Client: A tryptophan on one of the target's strands stands out at this site. The protein is an 8-oxo-dGTP diphosphatase from Gammaproteobacteria.

Its sequence is: MIFNEHQQVLLGKRLGKHGYGTRAFPGGHLEYKESPFDCAVRETREETGLILNYVNQGPWTNDVFDDGSHYLTLFMLANHPGGIPRVLEPDKCEKWEWFDWNDLPAPLFRTIITLKSNHTDLIKSLKAKAHIGNYGSMLP

The starting 73-residue minibinder is: MSLVEEFEALIEELANDPSSTQEDFEAALLSYMAAYVLTGESEEEVEEGYDEMPEIYKEYTGIDVSGARILIQ

A model of the two together, with the target as the first chain:
Amino acid sequence: MIFNEHQQVLLGKRLGKHGYGTRAFPGGHLEYKESPFDCAVRETREETGLILNYVNQGPWTNDVFDDGSHYLTLFMLANHPGGIPRVLEPDKCEKWEWFDWNDLPAPLFRTIITLKSNHTDLIKSLKAKAHIGNYGSMLP
Amino acid sequence: MSLVEEFEALIEELANDPSSTQEDFEAALLSYMAAYVLTGESEEEVEEGYDEMPEIYKEYTGIDVSGARILIQ
């Protein structure tokens, strides 16, 4: 979950297996020997070319998709002022756009729908956490 | 103690505490699964842990999270 200098979030139009045509945050699967922080930085660079300097741990969701796939999604929070995202994986994402949280596009990816329903009053807190640049351990 | 054993000890402690919430159980699961991905000695061992932790979770919560994968967004 990446915020710009206008406190808008970055969403991309998915072309992938799950949620085709829905809008989602940049991201991907956690890889072997990768921290959630390193995953957020890597996936954002690979998909958009944006370089994240500060990433904080956000909330999570627990989702079951229609095909039976099950995801524990950890949202990572970052602020990236002045960045222009590129479409570096055009077979997975059609475009990247910035949206106001109070005027999100439809349809949204399942994980964002769940996030909104679980955390309806937390958007101000998420925006504030995205500005606090700490690379601290998120593991026990 | 292994990460799986630490996770089971935590889940049992949460289950015995009447103040525990569903969020407490989910946070434990996510944190330990992510730790196992980071610190596991092999991909095969990590995949085995992805089977064991969901079973422990189901035993104490009644919620089936079998085959769950970690997505970062």

Consultant: That tryptophan is the target's W60. The binder's second helix lies against it, while a binder strand pairs with the target's strand around L72. All structures and outcomes here are computed predictions, untested by experiment.

Client: What does E26H/V46W do, in the binder's second and third helices?

Consultant: The modelled interface deteriorates sharply. Originally, E26 hydrogen-bonds to the target's W60 and V46 touches its Y32, but the variant cannot be placed reliably. A lost hydrogen bond or excess bulk could be responsible.

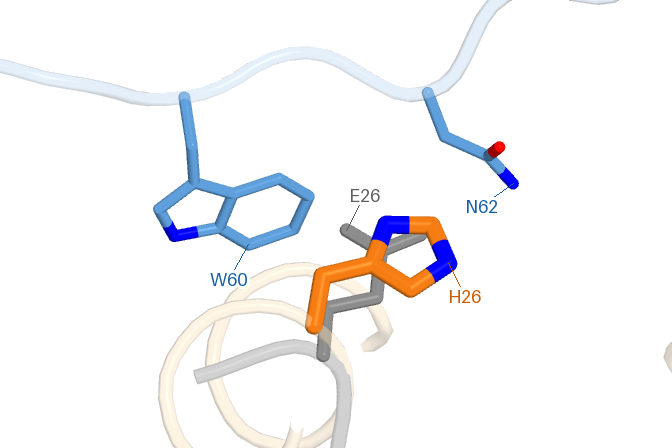
E26H beside the target's W60 and N62, with the old side chain gray, the new one orange and target residues blue. In every panel, a dashed line is a polar contact in that particular model; the text follows the consensus of the predictions, so the two can differ.

Client: And L29A/A34K, both in the second helix?

Consultant: Binding is far less likely, by the model, and the binder's placement becomes uncertain. Its L29 ordinarily meets the target's L72, while A34 grazes the target's L30, P36 and L139. Trimming a nonpolar contact or putting charge among nonpolar neighbours could each hurt.

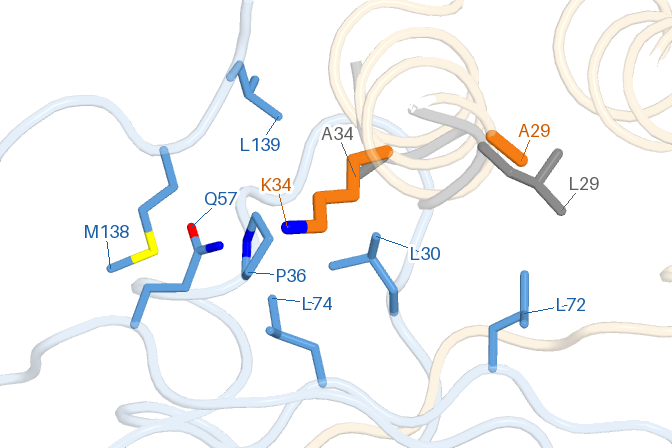
L29A/A34K laid onto the earlier design's pose, with target residues including L30, P36, L72 and L139.

Client: What about E23I, earlier in that helix?

Consultant: The modelled interface holds steady, so the starting design remains the running best. Isoleucine rests against the target's W60, which glutamate only brushes, but binder A68 loses touch with target L72.

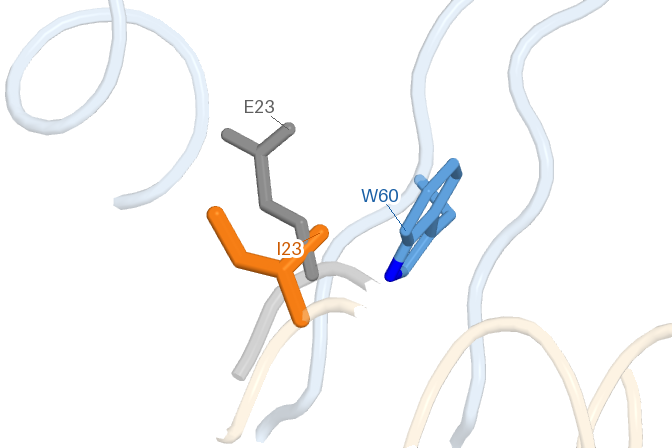
E23I beside the target's W60.

Client: E41D, in the loop after that helix?

Consultant: Predicted binding is essentially unchanged. Both residues hydrogen-bond to the target's Y32 through their backbone, which probably explains why a shorter side chain matters little.

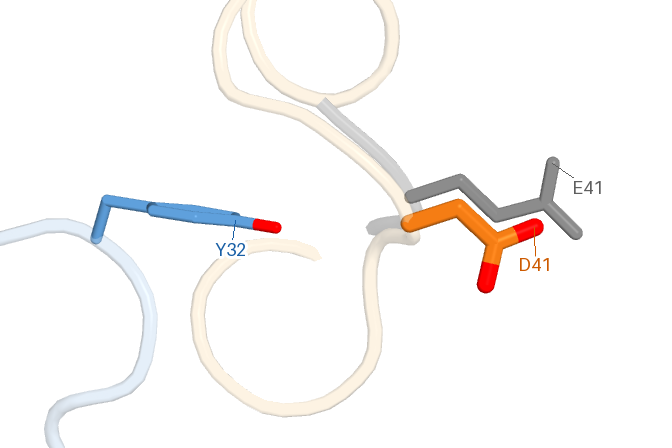
E41D beside the target's Y32.

Client: How does R69Y fare, on the binder's strand?

Consultant: It is much less likely to bind, by the model. Tyrosine keeps arginine's backbone bonds to the target's H70 and L72 and its contact with Y71. Binder A27 loses contact with target W60, but that hardly explains so large a drop.

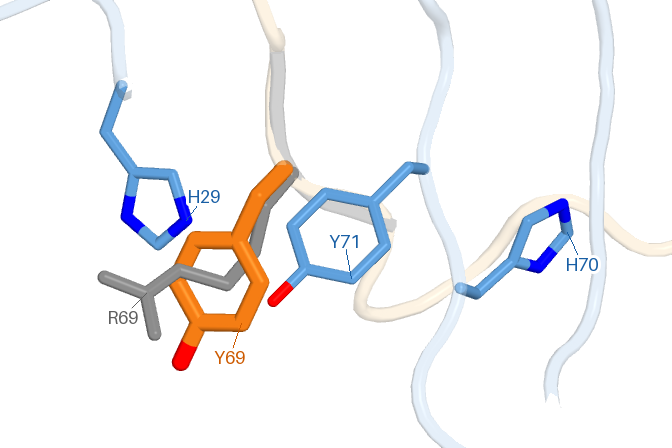
R69Y with the target's H29, H70 and Y71.

Client: What happens with E26R/L38F?

Consultant: The modelled interface deteriorates badly. Arginine gives up glutamate's hydrogen bond and contact with the target's W60, merely skimming N62. Phenylalanine retains leucine's contacts with the target's E34 and S35 but not K33. Both variants replacing E26 fare poorly, which suggests it matters, though neither isolates it.

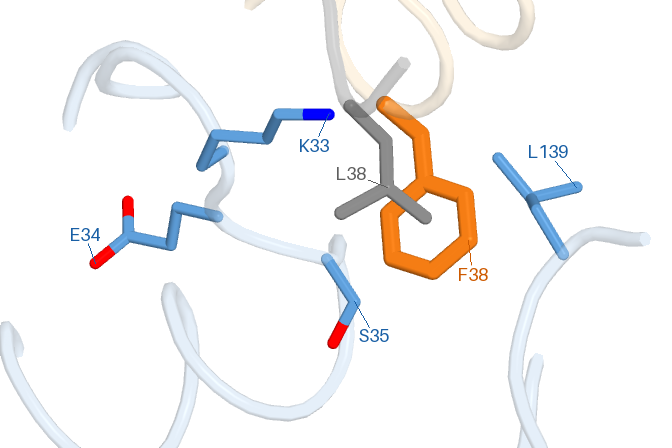
L38F with the target's K33, E34, S35 and L139.

Client: And A68N, just before the binder's strand?

Consultant: By the model, binding becomes far less likely. Alanine sits against the target's H70 and L72, whereas asparagine leaves no dependable arrangement. A polar amide may be a poor partner for that leucine.

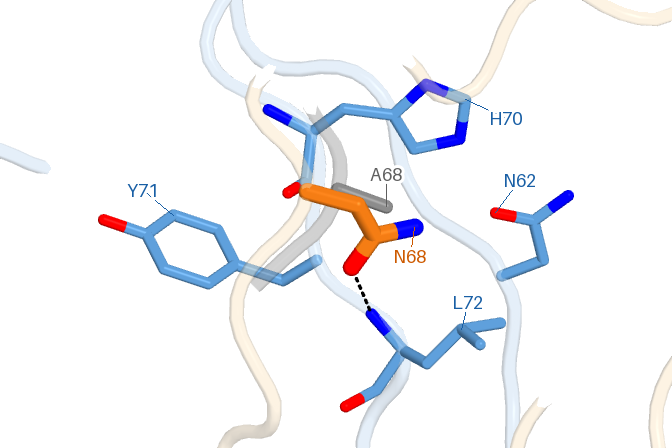
A68N with the target's N62, H70, Y71 and L72.

Client: What does L29A/L71F give?

Consultant: A large deterioration in the modelled interface. Position 29 loses its contact with the target's L72. On the binder's strand, F71 keeps leucine's backbone bonds and contacts with the target's G28, Y71 and T73, adding G27 and H29. Suspicion falls on L29A, now shared by two poor variants, but it is never tested alone.

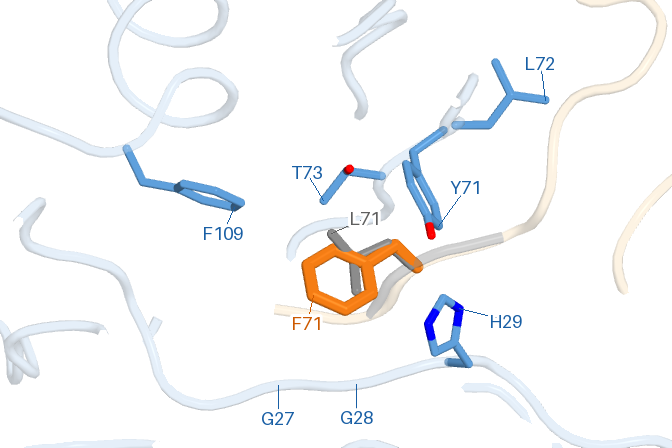
L71F with target residues including G27, G28, H29, Y71 and T73.

Client: What about A68L?

Consultant: The modelled interface improves, and this becomes the running best. Like alanine, leucine touches the target's H70 and L72. Elsewhere, binder E26 gains contact with target N62, and binder L30 with target L72. The larger nonpolar side chain probably fills the space better and helps seat the neighbouring helix.

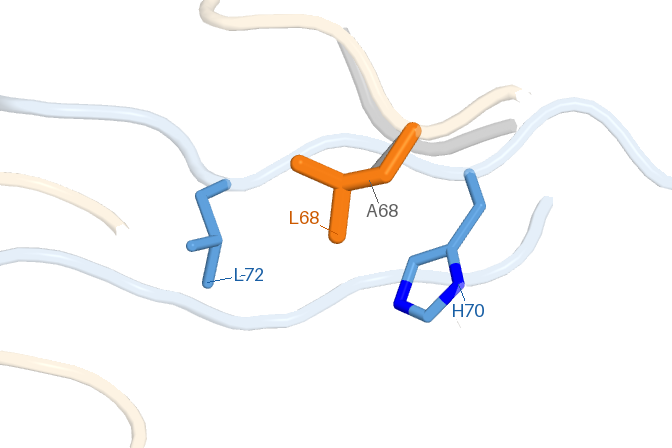
A68L beside the target's H70 and L72.

Client: With A68L carried forward, what does L71S do?

Consultant: It is about as likely to bind, by the model, and is not kept. Serine loses contact with the target's G28 and Y71 but still touches T73 and keeps the backbone bonds to L72 and L74. Binder I72 also reaches target M76. Position 71 seems to contribute mostly through its backbone.

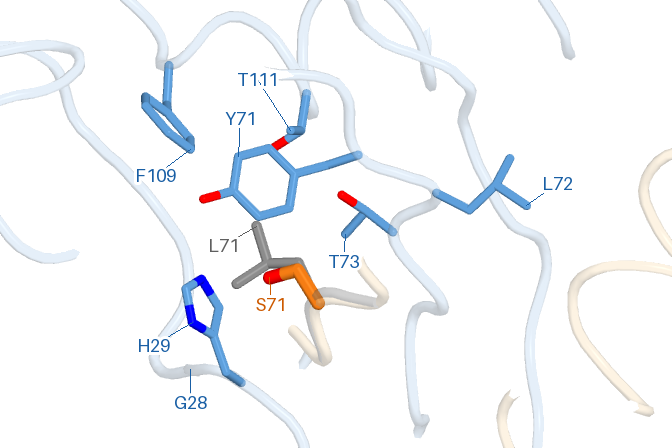
L71S with target residues including G28, Y71, L72 and T73.

Client: And R69P?

Consultant: The modelled interface deteriorates severely, with no trustworthy placement. Arginine's backbone pairs with the target's H70 and L72. Proline lacks an amide hydrogen and constrains the backbone, so it plausibly breaks that pairing, although this cannot account for tyrosine's result here.

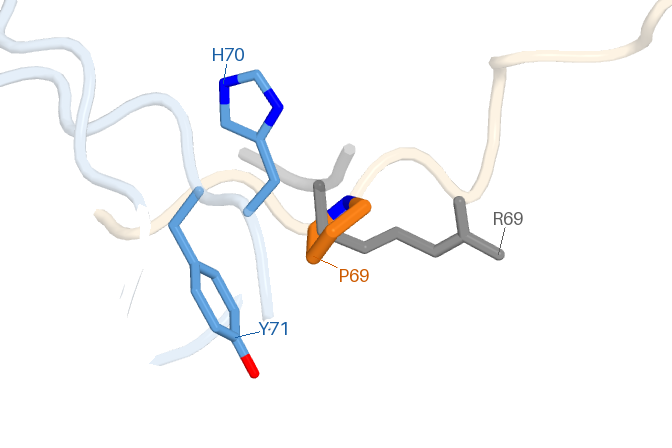
R69P beside the target's H70 and Y71.

Client: How about L68Q?

Consultant: The model makes binding much less likely. Leucine's fit against the target's H70 and L72 gives way to an unresolved arrangement. Glutamine is roughly leucine's size, and asparagine also does badly here, so polarity is the likelier problem.

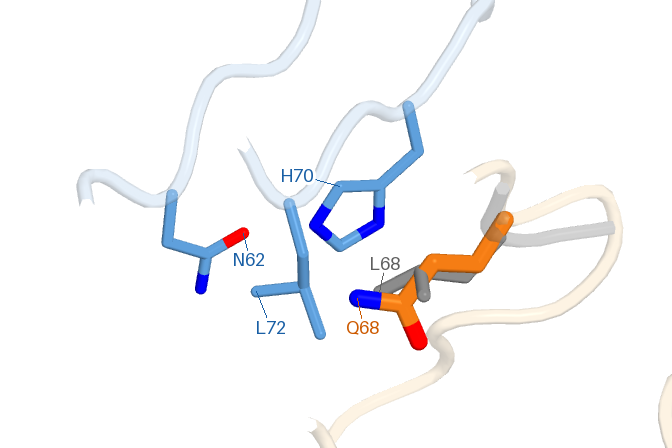
L68Q with the target's N62, H70 and L72.

Client: What comes of E43R/L71F?

Consultant: There is little change in the modelled interface, so the running best stands. In the third helix, arginine touches the target's Y32 as glutamate does. F71 again adds the target's G27 and H29, while binder V37 loses contact with target Y32. Phenylalanine appears tolerable here, strengthening the earlier suspicion of L29A.

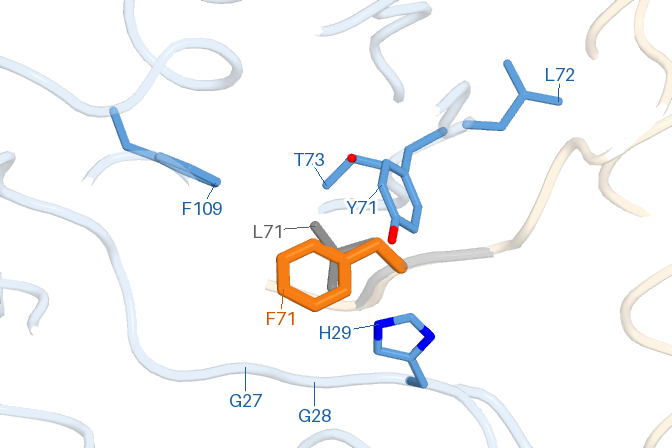
L71F with target residues including G27, G28, H29, Y71 and T73.

Client: And G40A, in the loop between the second and third helices?

Consultant: It is more likely to bind, by the model, and joins A68L in the running best. Glycine's backbone bonds to the target's Y32 and K33, while alanine keeps only the bond to K33. The contacts don't explain the gain, though alanine may stiffen the loop.

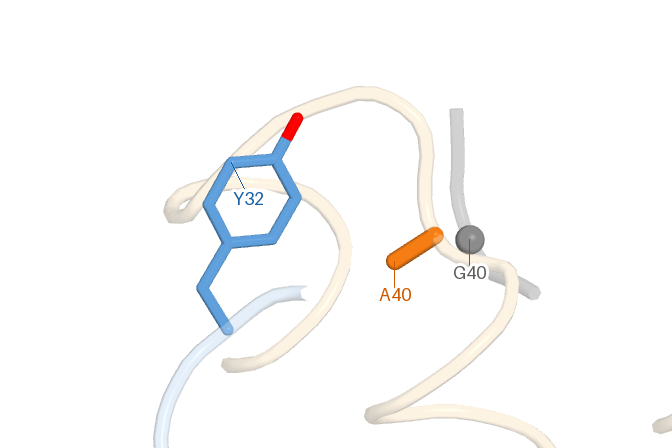
G40A beside the target's Y32.

Client: What does L29Y/V37A do in the second helix?

Consultant: The modelled interface improves, and both replacements are carried forward. Y29 still meets the target's L72, and A37 keeps valine's contact with target L30 and backbone bond to K33. Binder E26, A34 and L68 gain contacts with target L72, P36 and Y71, respectively. Binder L30 and V65 lose target L74 and H70, and binder E41 loses its backbone bond to target Y32. The helix may be settling differently, but neither replacement can be credited alone.

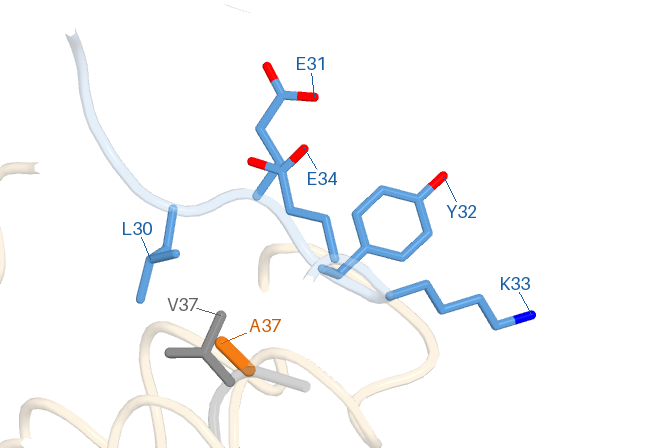
V37A with the target's L30, E31, Y32, K33 and E34.

Client: How does E23F/I72E fare?

Consultant: Far less likely to bind, by the model, which finds no convincing placement. Binder E23 only skirts the target's W60, but I72 nestles among the target's L30, P36, C39, A40 and L74. Burying a charge in that nonpolar pocket is the probable cause, though phenylalanine may contribute.

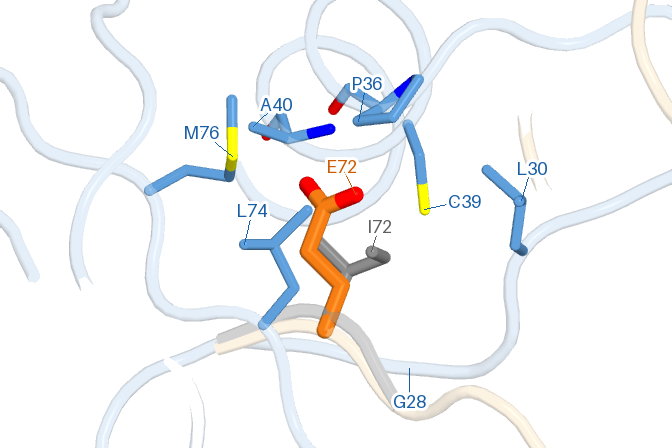
I72E with target residues including L30, P36, C39, A40 and L74.

Client: And I72L?

Consultant: The modelled interface deteriorates steeply. Leucine keeps the backbone bond to the target's G28 and most pocket contacts, trading A40 for M76. However, binder I70 loses contact with target L30, and binder Q73 loses its backbone bond to target M1. The pocket seems to select for shape as well as hydrophobicity, and isoleucine's branching near the backbone also suits a strand.

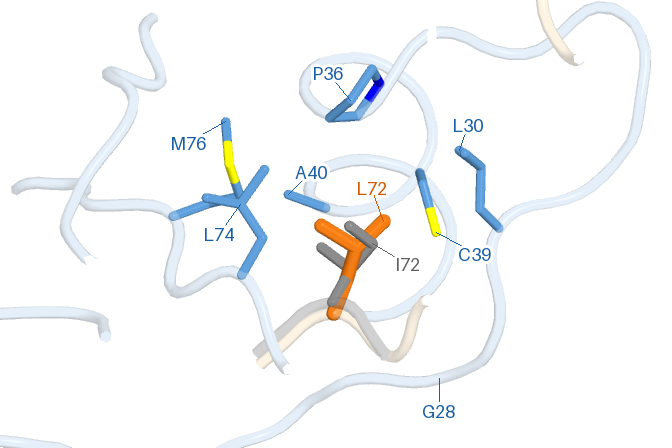
I72L with target residues including L30, P36, C39, A40, L74 and M76.

Client: Which design is best overall?

Consultant: The one carrying L29Y/V37A/G40A/A68L. Its interface is confidently predicted, and by the model it is far more likely to bind than the starting design.

Its sequence is: MSLVEEFEALIEELANDPSSTQEDFEAAYLSYMAAYALTAESEEEVEEGYDEMPEIYKEYTGIDVSGLRILIQ

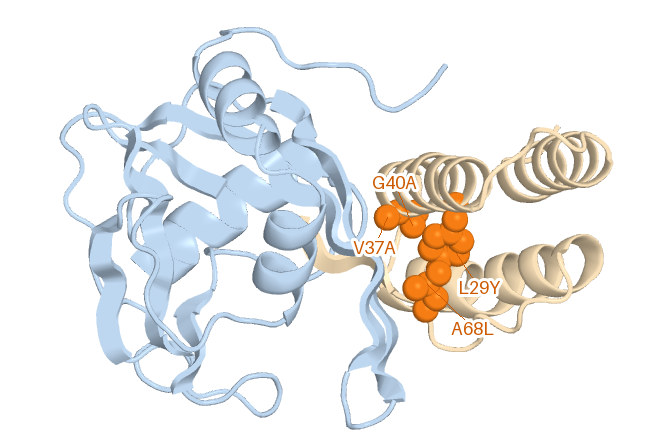
The final complex, with the target pale blue, the binder pale orange and side chains that differ from the start as orange spheres.

Client: So what does this target want from a binder?

Consultant: The predictions favor a strand, binder positions 69 to 73, paired with the target's backbone at H70, L72, L74 and M76. On that strand they favor arginine at 69 and isoleucine at 72, filling the pocket around the target's P36 and C39. Binder Q73 hydrogen-bonds to target T111 and touches F109, though no variant tests it.

Against the target's L72, they favor leucine at binder position 68 and, less certainly, a large side chain at 29. Binder E26, hydrogen-bonded to the target's W60 and N62, looks worth keeping, with A27 and L30 lying against the tryptophan. Alanine is preferred over glycine at 40, and alanine at 37 does well alongside Y29. Binder positions 23, 41, 43 and 71 show some latitude.

The predictions disfavor polar amides at 68, proline or tyrosine at 69, and even leucine at 72. Charge at 34 or 72 and alanine at 29 also look risky, although that evidence comes only from paired replacements.